User: The target is a sulfhydryl oxidase from Dinophyceae.

Target sequence: MGAGGLLRWGSGHGDGARPRPPDRVDIGRAAWRYVHSMAAHYPKQPTACDKEDALLWLRAFVQLYPCGLCSREFVEVCSDLPPRLGSRGEYAMWWCEAHNRVRDDLSQPLYRCEMPKLLASGRAGGVIEA

Starting minibinder: SSALRYMVRLLYSELKKSSDADDEVIVLAFEFAHELFFALRSAPKRDREEAIEPLSPKFGKILKKYGKRDNEALREAARRLQRAVRALRS

Predicted structure:
Amino acid sequence: MGAGGLLRWGSGHGDGARPRPPDRVDIGRAAWRYVHSMAAHYPKQPTACDKEDALLWLRAFVQLYPCGLCSREFVEVCSDLPPRLGSRGEYAMWWCEAHNRVRDDLSQPLYRCEMPKLLASGRAGGVIEA
Amino acid sequence: SSALRYMVRLLYSELKKSSDADDEVIVLAFEFAHELFFALRSAPKRDREEAIEPLSPKFGKILKKYGKRDNEALREAARRLQRAVRALRS
């Protein structure tokens, strides 16, 4: 990585203008906010193509969110907690549970996964911890 | 950087399918795409061109479409993403 690495740029500060390149935390935060909203819009009766698209998202997410220095790889999360692609509710719940595995690895507070909130949270301004 | 290109393609595919009921989803997709394009500023020139060139006119249409909606957050997210895409071509 460059001289500031992904943690800091050459100027060594964060002034809110974001002159530094995004690091994995920035990309990950945006990705998490999107995937929870995406999952809440997953088809109620997914086709084979819908499931293939979901798997493509998972493959890309694994590459985007590789285990850094101290956390379990996301591929291991998927091995321990196989993705549930059969319905909108199961897909949204799976993403919430998978995100909690990452939160736990990072010693972050866990989110209480409740189906009604998950299905509303990305669309109507519901609260999702990113 | 192949992951970044892959994610941009997937986001485009989702944005192409979006409806009016999904303004909040579209904002989040634009914000995610913005972070991906912003990250590409540090990538080799080839990676930037491969991510932008095949999708640039198509993103222009999507950004114009959603930039006309009566939703300030969506218009702002679209403008920010458009600026990020243009900066990669400079």

All structures and binding effects discussed here are computed, not measured.

The first variant changes the binder's Tyr6 to Gln. The tyrosine, in helix 1, rests on the target's Ala60. Is the predicted binding tighter or looser than in the starting design?

Expert: Tighter. Gln6 only grazes Ala60, so no added contact explains the gain. Perhaps a slimmer, flexible side chain lets the helix settle more comfortably than a ring does. This variant becomes the reference, the design that further mutations are made on and compared with.

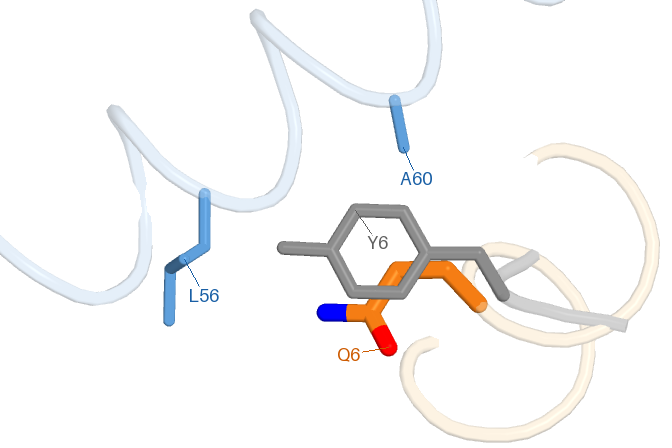
Tyr6 to Gln beside the target's Leu56 and Ala60, with the old side chain gray, the new one orange and target residues blue. These views use one predicted model apiece and draw its polar contacts as dashes; the text goes by what most predictions agree on, which may be fewer bonds.

User: In binder helix 2, Leu28 lies against the target's Arg33 and Tyr34. Is predicted binding enhanced by changing Leu28 to Val?

Expert: No, it is diminished. Valine reaches the same partners, but the binder shifts and its Phe38 leaves the target's Pro22. The shorter side chain may need the helix to move to keep its contacts. Leu28 stays.

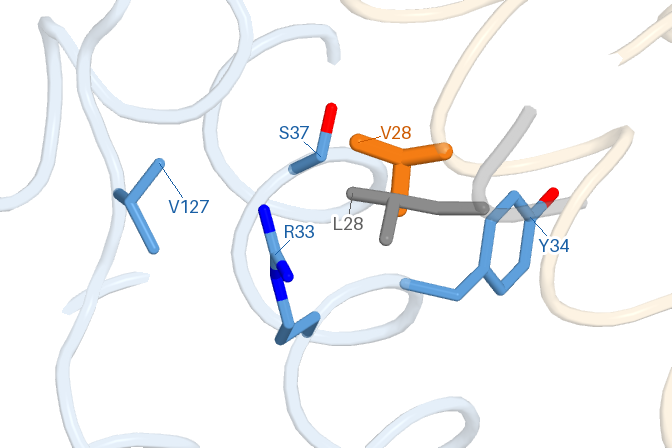
Leu28 to Val, with the target's Arg33, Tyr34, Ser37 and Val127.

User: The binder's Glu35, in helix 2, touches the target's Ile27 and sits near Asp26, another negative charge. Does Glu35 to Pro compromise predicted binding?

Expert: Yes, severely, and no reliable bound arrangement emerges. Proline lacks the backbone NH that a helix uses for hydrogen bonding, so it probably distorts the helix in addition to removing the glutamate. The reference stands.

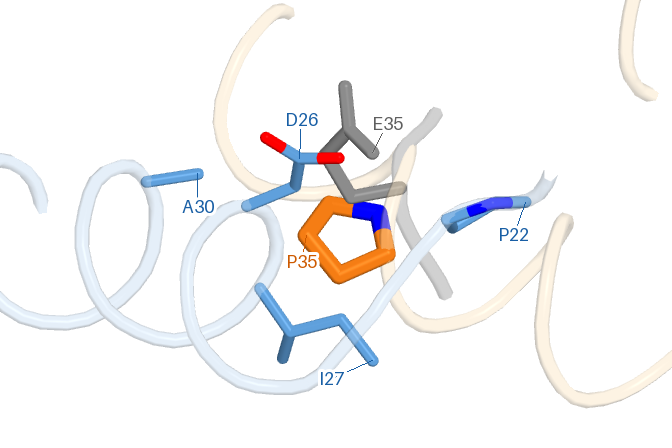
Glu35 to Pro, laid onto the reference pose near the target's Pro22, Asp26, Ile27 and Ala30.

User: Take Met7 to Phe with Arg69 to Pro. The binder's Met7 nestles among the target's Trp57, Ala60, Phe61 and Leu64, while Arg69 is in a loop with no lasting target contact. Is this bad news for modelled binding?

Expert: Yes, it suffers. Phe7 keeps only Trp57 and Leu64, and Pro69 stays off the target. The binder moves, its Leu11 losing the target's Tyr34 and its Leu36 gaining Ile27. A rigid ring may fit this hollow less well than flexible methionine, though the proline could also contribute. Neither is kept.

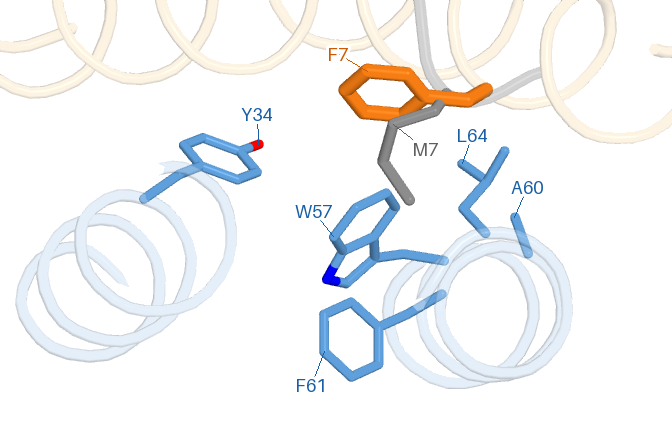
Met7 to Phe among the target's Tyr34, Trp57, Ala60, Phe61 and Leu64.

User: What about Glu31 to Asp with Leu36 to Tyr, both in binder helix 2? Glu31 forms a salt bridge with the target's Arg33, and Leu36 touches Leu64. Tighter or looser in the predictions?

Expert: Much looser. Asp31 keeps the charge but loses the bridge, presumably because it is too short. Tyr36 contacts the target's Ile27 and Leu64, while the pose shifts and binder Leu11 comes off Tyr34. Either the lost bridge or the added bulk could be responsible, and both mutations are dropped.

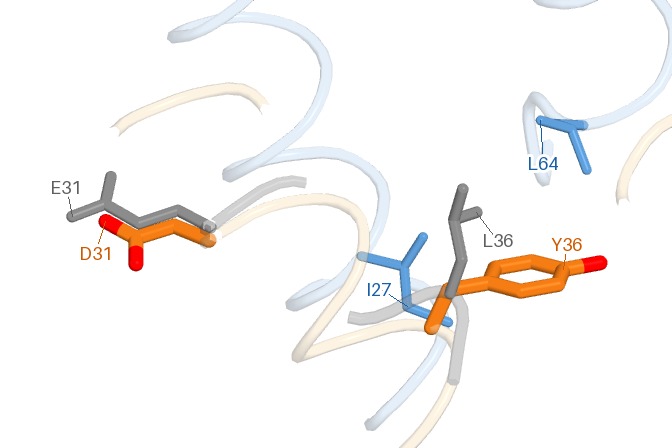
Leu36 to Tyr and Glu31 to Asp, with the old binder laid onto the new pose and the target's Ile27 and Leu64 drawn.

User: The binder's Glu24, early in helix 2, lies on the target's Gly122 and Val127. Is computed binding enhanced by Glu24 to Gln together with Leu36 to Ile, at the position touching Leu64?

Expert: No, it is essentially unaltered. Gln24 keeps the same contacts, while Ile36 leaves the target's Leu64 and just brushes Ile27. Unless the effects cancel, neither the charge at 24 nor that Leu64 contact matters much. The reference is unchanged.

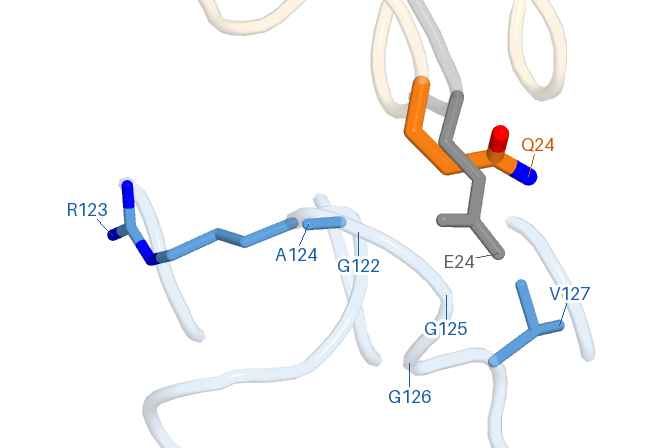
Glu24 to Gln beside the target's stretch from Gly122 to Val127.

User: Phe32, in binder helix 2, sits against the target's Ala30, Ala31, Tyr34, Trp57 and Leu64. Does Phe32 to Arg compromise predicted binding?

Expert: Yes, badly, and the variant cannot be placed on the target with confidence. That site is largely nonpolar and suits an aromatic ring. Arginine would probably bury a charge there with nothing to balance it. Phe32 stays.

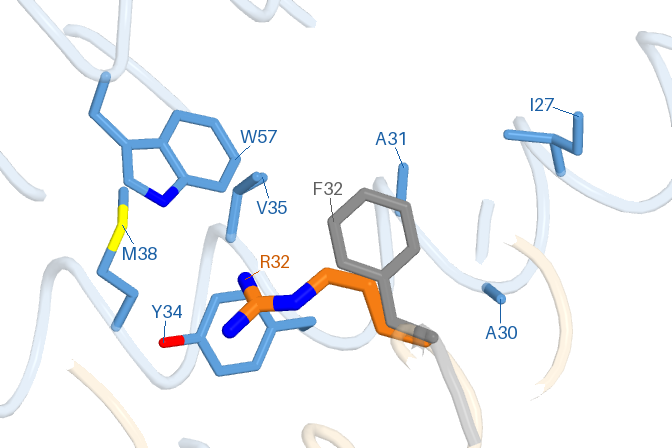
Phe32 to Arg, laid onto the reference pose, with target residues including Ala30, Ala31, Tyr34 and Trp57.

User: In binder helix 1, Ala3 touches the target's Gln63 and Leu64, and Leu10 touches Leu56 and Trp57. Is Ala3 to Val with Leu10 to Phe bad news for predicted binding?

Expert: Yes, it weakens. Val3 keeps the same partners, Phe10 holds Leu56 but trades Trp57 for Ala60, and the binder's Leu4 loses Leu64. Both side chains grow, so one or both may prop the helix away from the target. The pair is discarded.

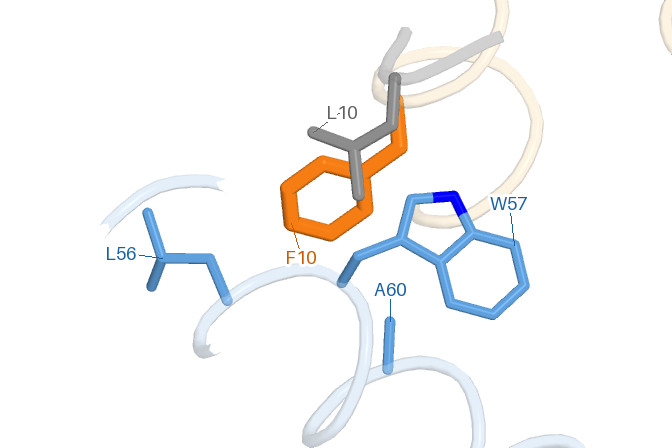
Leu10 to Phe next to the target's Leu56, Trp57 and Ala60.

User: Consider Glu24 to Ala with Glu35 to Gln. These binder glutamates lie, respectively, on the target's Gly122 and Val127, and on Ile27 near Asp26. Is the modelled complex tighter or looser?

Expert: Far looser. Ala24 retains only Gly122, Gln35 touches Pro22 and Ile27, and binder Glu31 loses its salt bridge to the target's Arg33. Removing a negative charge near Asp26 might look helpful, but it does not pay off in this pair. The damage cannot be assigned to either mutation, and neither is kept.

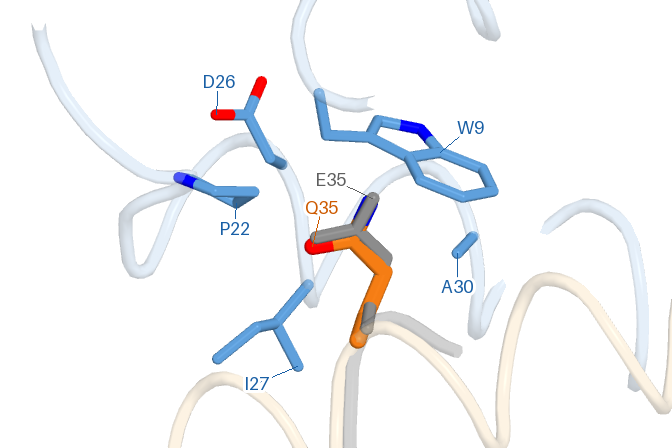
Glu35 to Gln, with the target's Trp9, Pro22, Asp26, Ile27 and Ala30.

User: Is predicted binding enhanced by combining Met7 to Ser, Glu14 to Asn and Ala29 to Met? The binder's Met7 fills the hollow by the target's Trp57 and Phe61, Glu14 skims Tyr34, and Ala29 rests on Tyr34.

Expert: No, it is greatly diminished, and the binder has no trustworthy placement. Small, polar serine would leave the nonpolar hollow unfilled, and methionine at 29 could crowd the target's Tyr34. These are guesses, since no mutation is isolated. The reference stays.

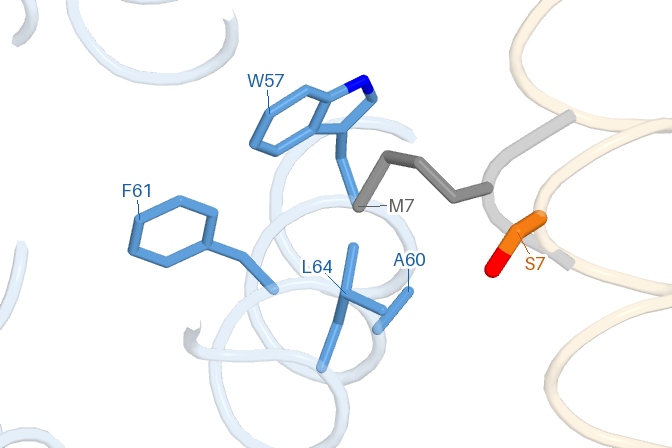
Met7 to Ser, laid onto the reference pose beside the target's Trp57, Ala60, Phe61 and Leu64.

User: Back to the binder's Glu35, by the target's Asp26 and Ile27. Does Glu35 to Ile alone compromise computed binding?

Expert: Yes, heavily. Ile35 touches the target's Trp9, Pro22, Ile27 and Ala30, but the binder shifts, so its Leu28 loses Tyr34 and its Phe32 loses Trp57. The new packing seems to come at the expense of the central contacts. Glutamate stays, although its contacts do not explain why it is preferred.

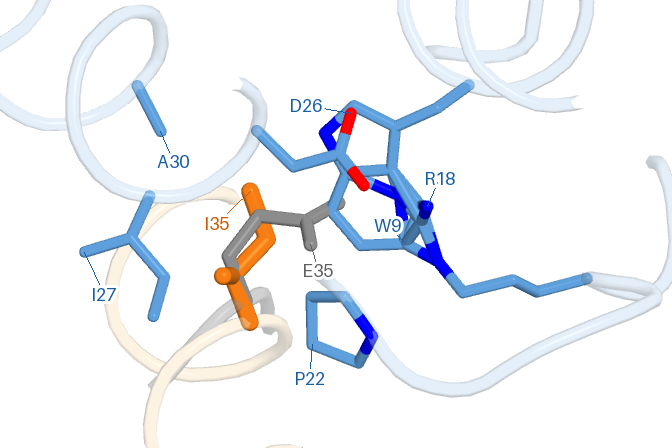
Glu35 to Ile, with target residues including Trp9, Pro22, Ile27 and Ala30.

User: Now Met7 to Ser with Phe38 to Val. The binder's Met7 occupies the hollow by the target's Trp57, and Phe38, in helix 2, leans on Pro22. Is that bad news for predicted binding?

Expert: Yes, very bad. The binder takes a different pose, in which neither new residue holds a contact with the target. Both variants containing Ser7 fare very poorly, which suggests that methionine is an anchor, though neither tests serine alone. The pair is dropped.

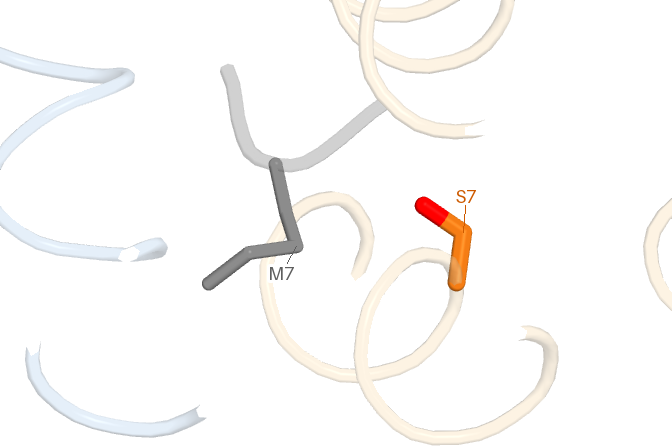
Met7 to Ser, with the old binder laid onto the new pose and no target residue near enough to draw.

User: How about Ala3 to Leu, Leu11 to Met and Ala29 to Leu? The binder's Ala3 touches the target's Gln63 and Leu64, while Leu11 and Ala29 both meet Tyr34. Is the prediction tighter or looser?

Expert: Much looser. The binder slides, putting Leu3 against the target's Asp53. Met11 hardly reaches Tyr34, Leu29 has no stable contact, and binder Leu4 loses Leu64. Binder Glu35 also moves away from Asp26. Leucine may be too large for one or both alanine sites. None of these mutations carries forward.

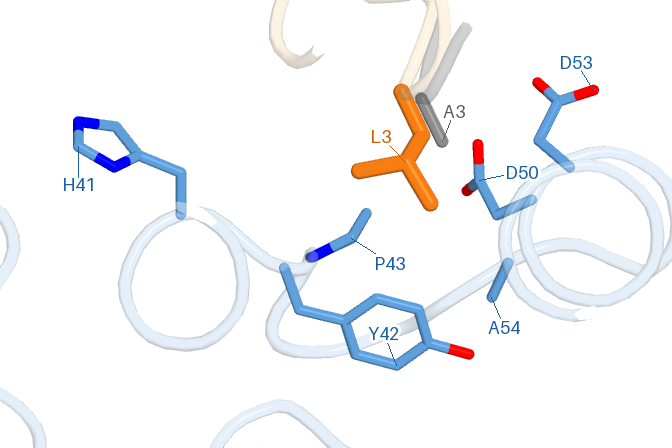
Ala3 to Leu, with the old binder laid onto the new pose and target residues including Asp50, Asp53 and Ala54.

User: Is modelled binding enhanced by Leu10 to Val with Phe38 to Lys? The binder's Leu10 lies on the target's Leu56 and Trp57, and Phe38 on Pro22.

Expert: Yes, enhanced. Val10 rests on the target's Ala60, and Lys38 makes no persistent contact. The pose adjusts, and binder Glu14 gains hydrogen bonds to the target's Tyr34 and Trp57. A smaller residue at 10 may let helix 1 sit closer, consistent with the loss in the Phe10 variant, but lysine could share the credit. This variant becomes the reference.

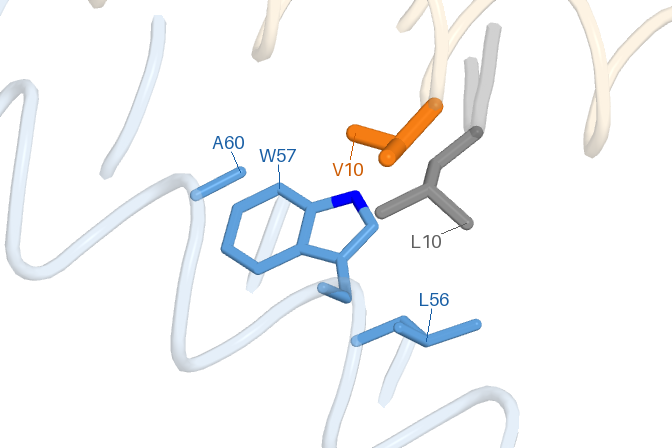
Leu10 to Val beside the target's Leu56, Trp57 and Ala60.

User: In binder helix 2, Val25 touches the target's Ser37 and His41, Glu35 touches Asp26 and Ile27, and Lys38 is free of the target. Does the combination of Val25 to Gln, Glu35 to Tyr and Lys38 to Trp compromise predicted binding?

Expert: Yes, it does, despite new contacts. Gln25 hydrogen-bonds to His41, and Tyr35 meets Trp9, Pro22, Asp26 and Ala30. Trp38 covers Pro19, Pro21 and Pro22 and hydrogen-bonds to the backbone of Arg20. The pose shifts, and binder Glu24 gains a salt bridge to the target's Arg123. These contacts do not explain the loss, although every variant replacing Glu35 fares worse. The reference holds.

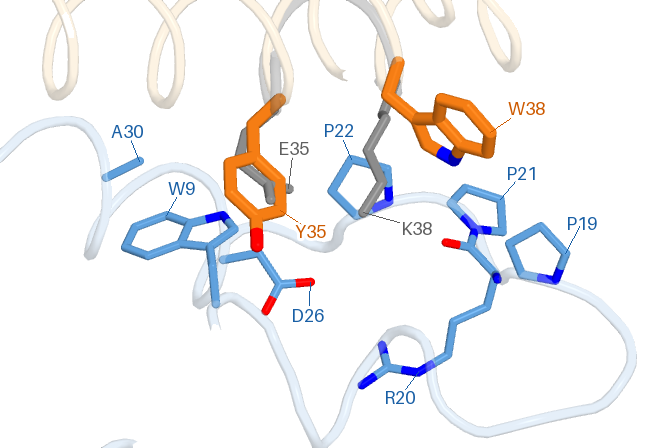
Glu35 to Tyr and Lys38 to Trp, with the old binder laid onto the new pose and target residues including Pro19 to Pro22 and Asp26.

User: Take Ala21 to Asp, Ala29 to Gly and Ser42 to Phe. The binder's Ala21, in a loop, and Ser42, in helix 2, have no regular target contact, while Ala29 rests on the target's Tyr34. Is this bad news for predicted binding?

Expert: No, good news: it strengthens. Phe42 lies against the target's Arg20, Pro21 and Pro22, Asp21 meets His41, and Gly29 only skims Tyr34. The binder's Glu14 loses its hydrogen bonds, and its Leu36 leaves the target's Leu64. Aromatic rings pack well against proline, so Phe42 is a plausible source of the gain, but it is not tested alone. All three mutations are kept.

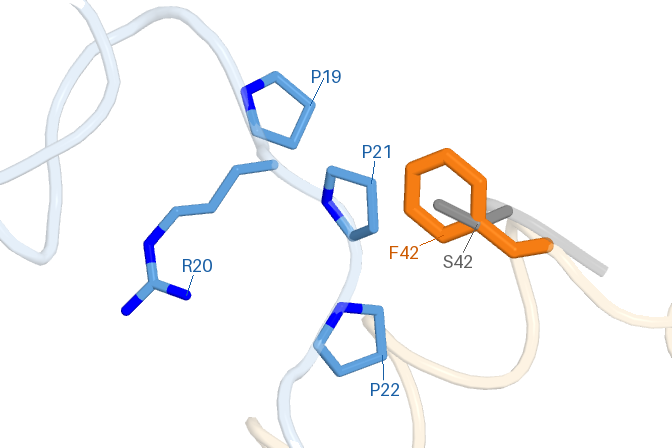
Ser42 to Phe beside the target's Pro19, Arg20, Pro21 and Pro22.

User: Which design comes out best overall?

Expert: That last variant, which is predicted to bind far better than the start, with a confidently modelled interface. It carries Tyr6 to Gln, Leu10 to Val, Ala21 to Asp, Ala29 to Gly, Phe38 to Lys and Ser42 to Phe.

Final sequence: SSALRQMVRVLYSELKKSSDDDDEVIVLGFEFAHELFKALRFAPKRDREEAIEPLSPKFGKILKKYGKRDNEALREAARRLQRAVRALRS

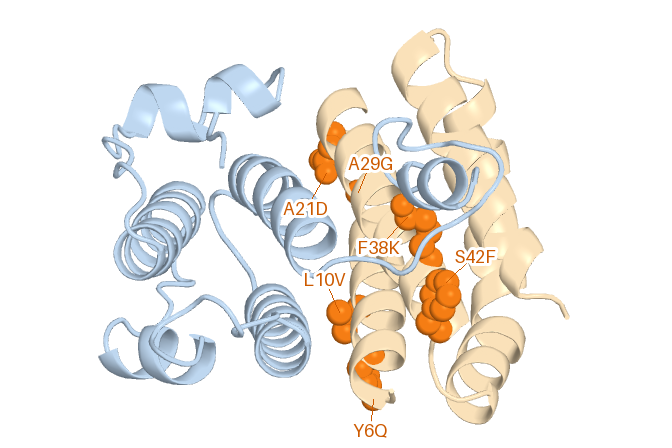
The whole final complex, with the target pale blue, the binder pale orange and side chains that differ from the start as orange spheres.

User: What does this target want from a binder?

Expert: The predictions favor a nonpolar core, with flexible Met7 among the target's Trp57, Ala60, Phe61 and Leu64, aromatic Phe32 against Ala30, Ala31, Tyr34 and Trp57, and Leu11 and Leu28 on Tyr34. Around it, the best design uses salt bridges from binder Lys17 to target Asp53 and from binder Glu31 to target Arg33. Its Asp22 hydrogen-bonds to the target's His41 and Ser121, and its Phe42 covers the proline-rich loop.

They also favor glutamine over tyrosine at binder position 6, glutamate at 35 despite the nearby like charge, and, less certainly, small side chains at 3, 10 and 29. They argue against polar or charged residues at 7 and 32, shortening Leu28, proline within helix 2, and added contacts that disturb the core.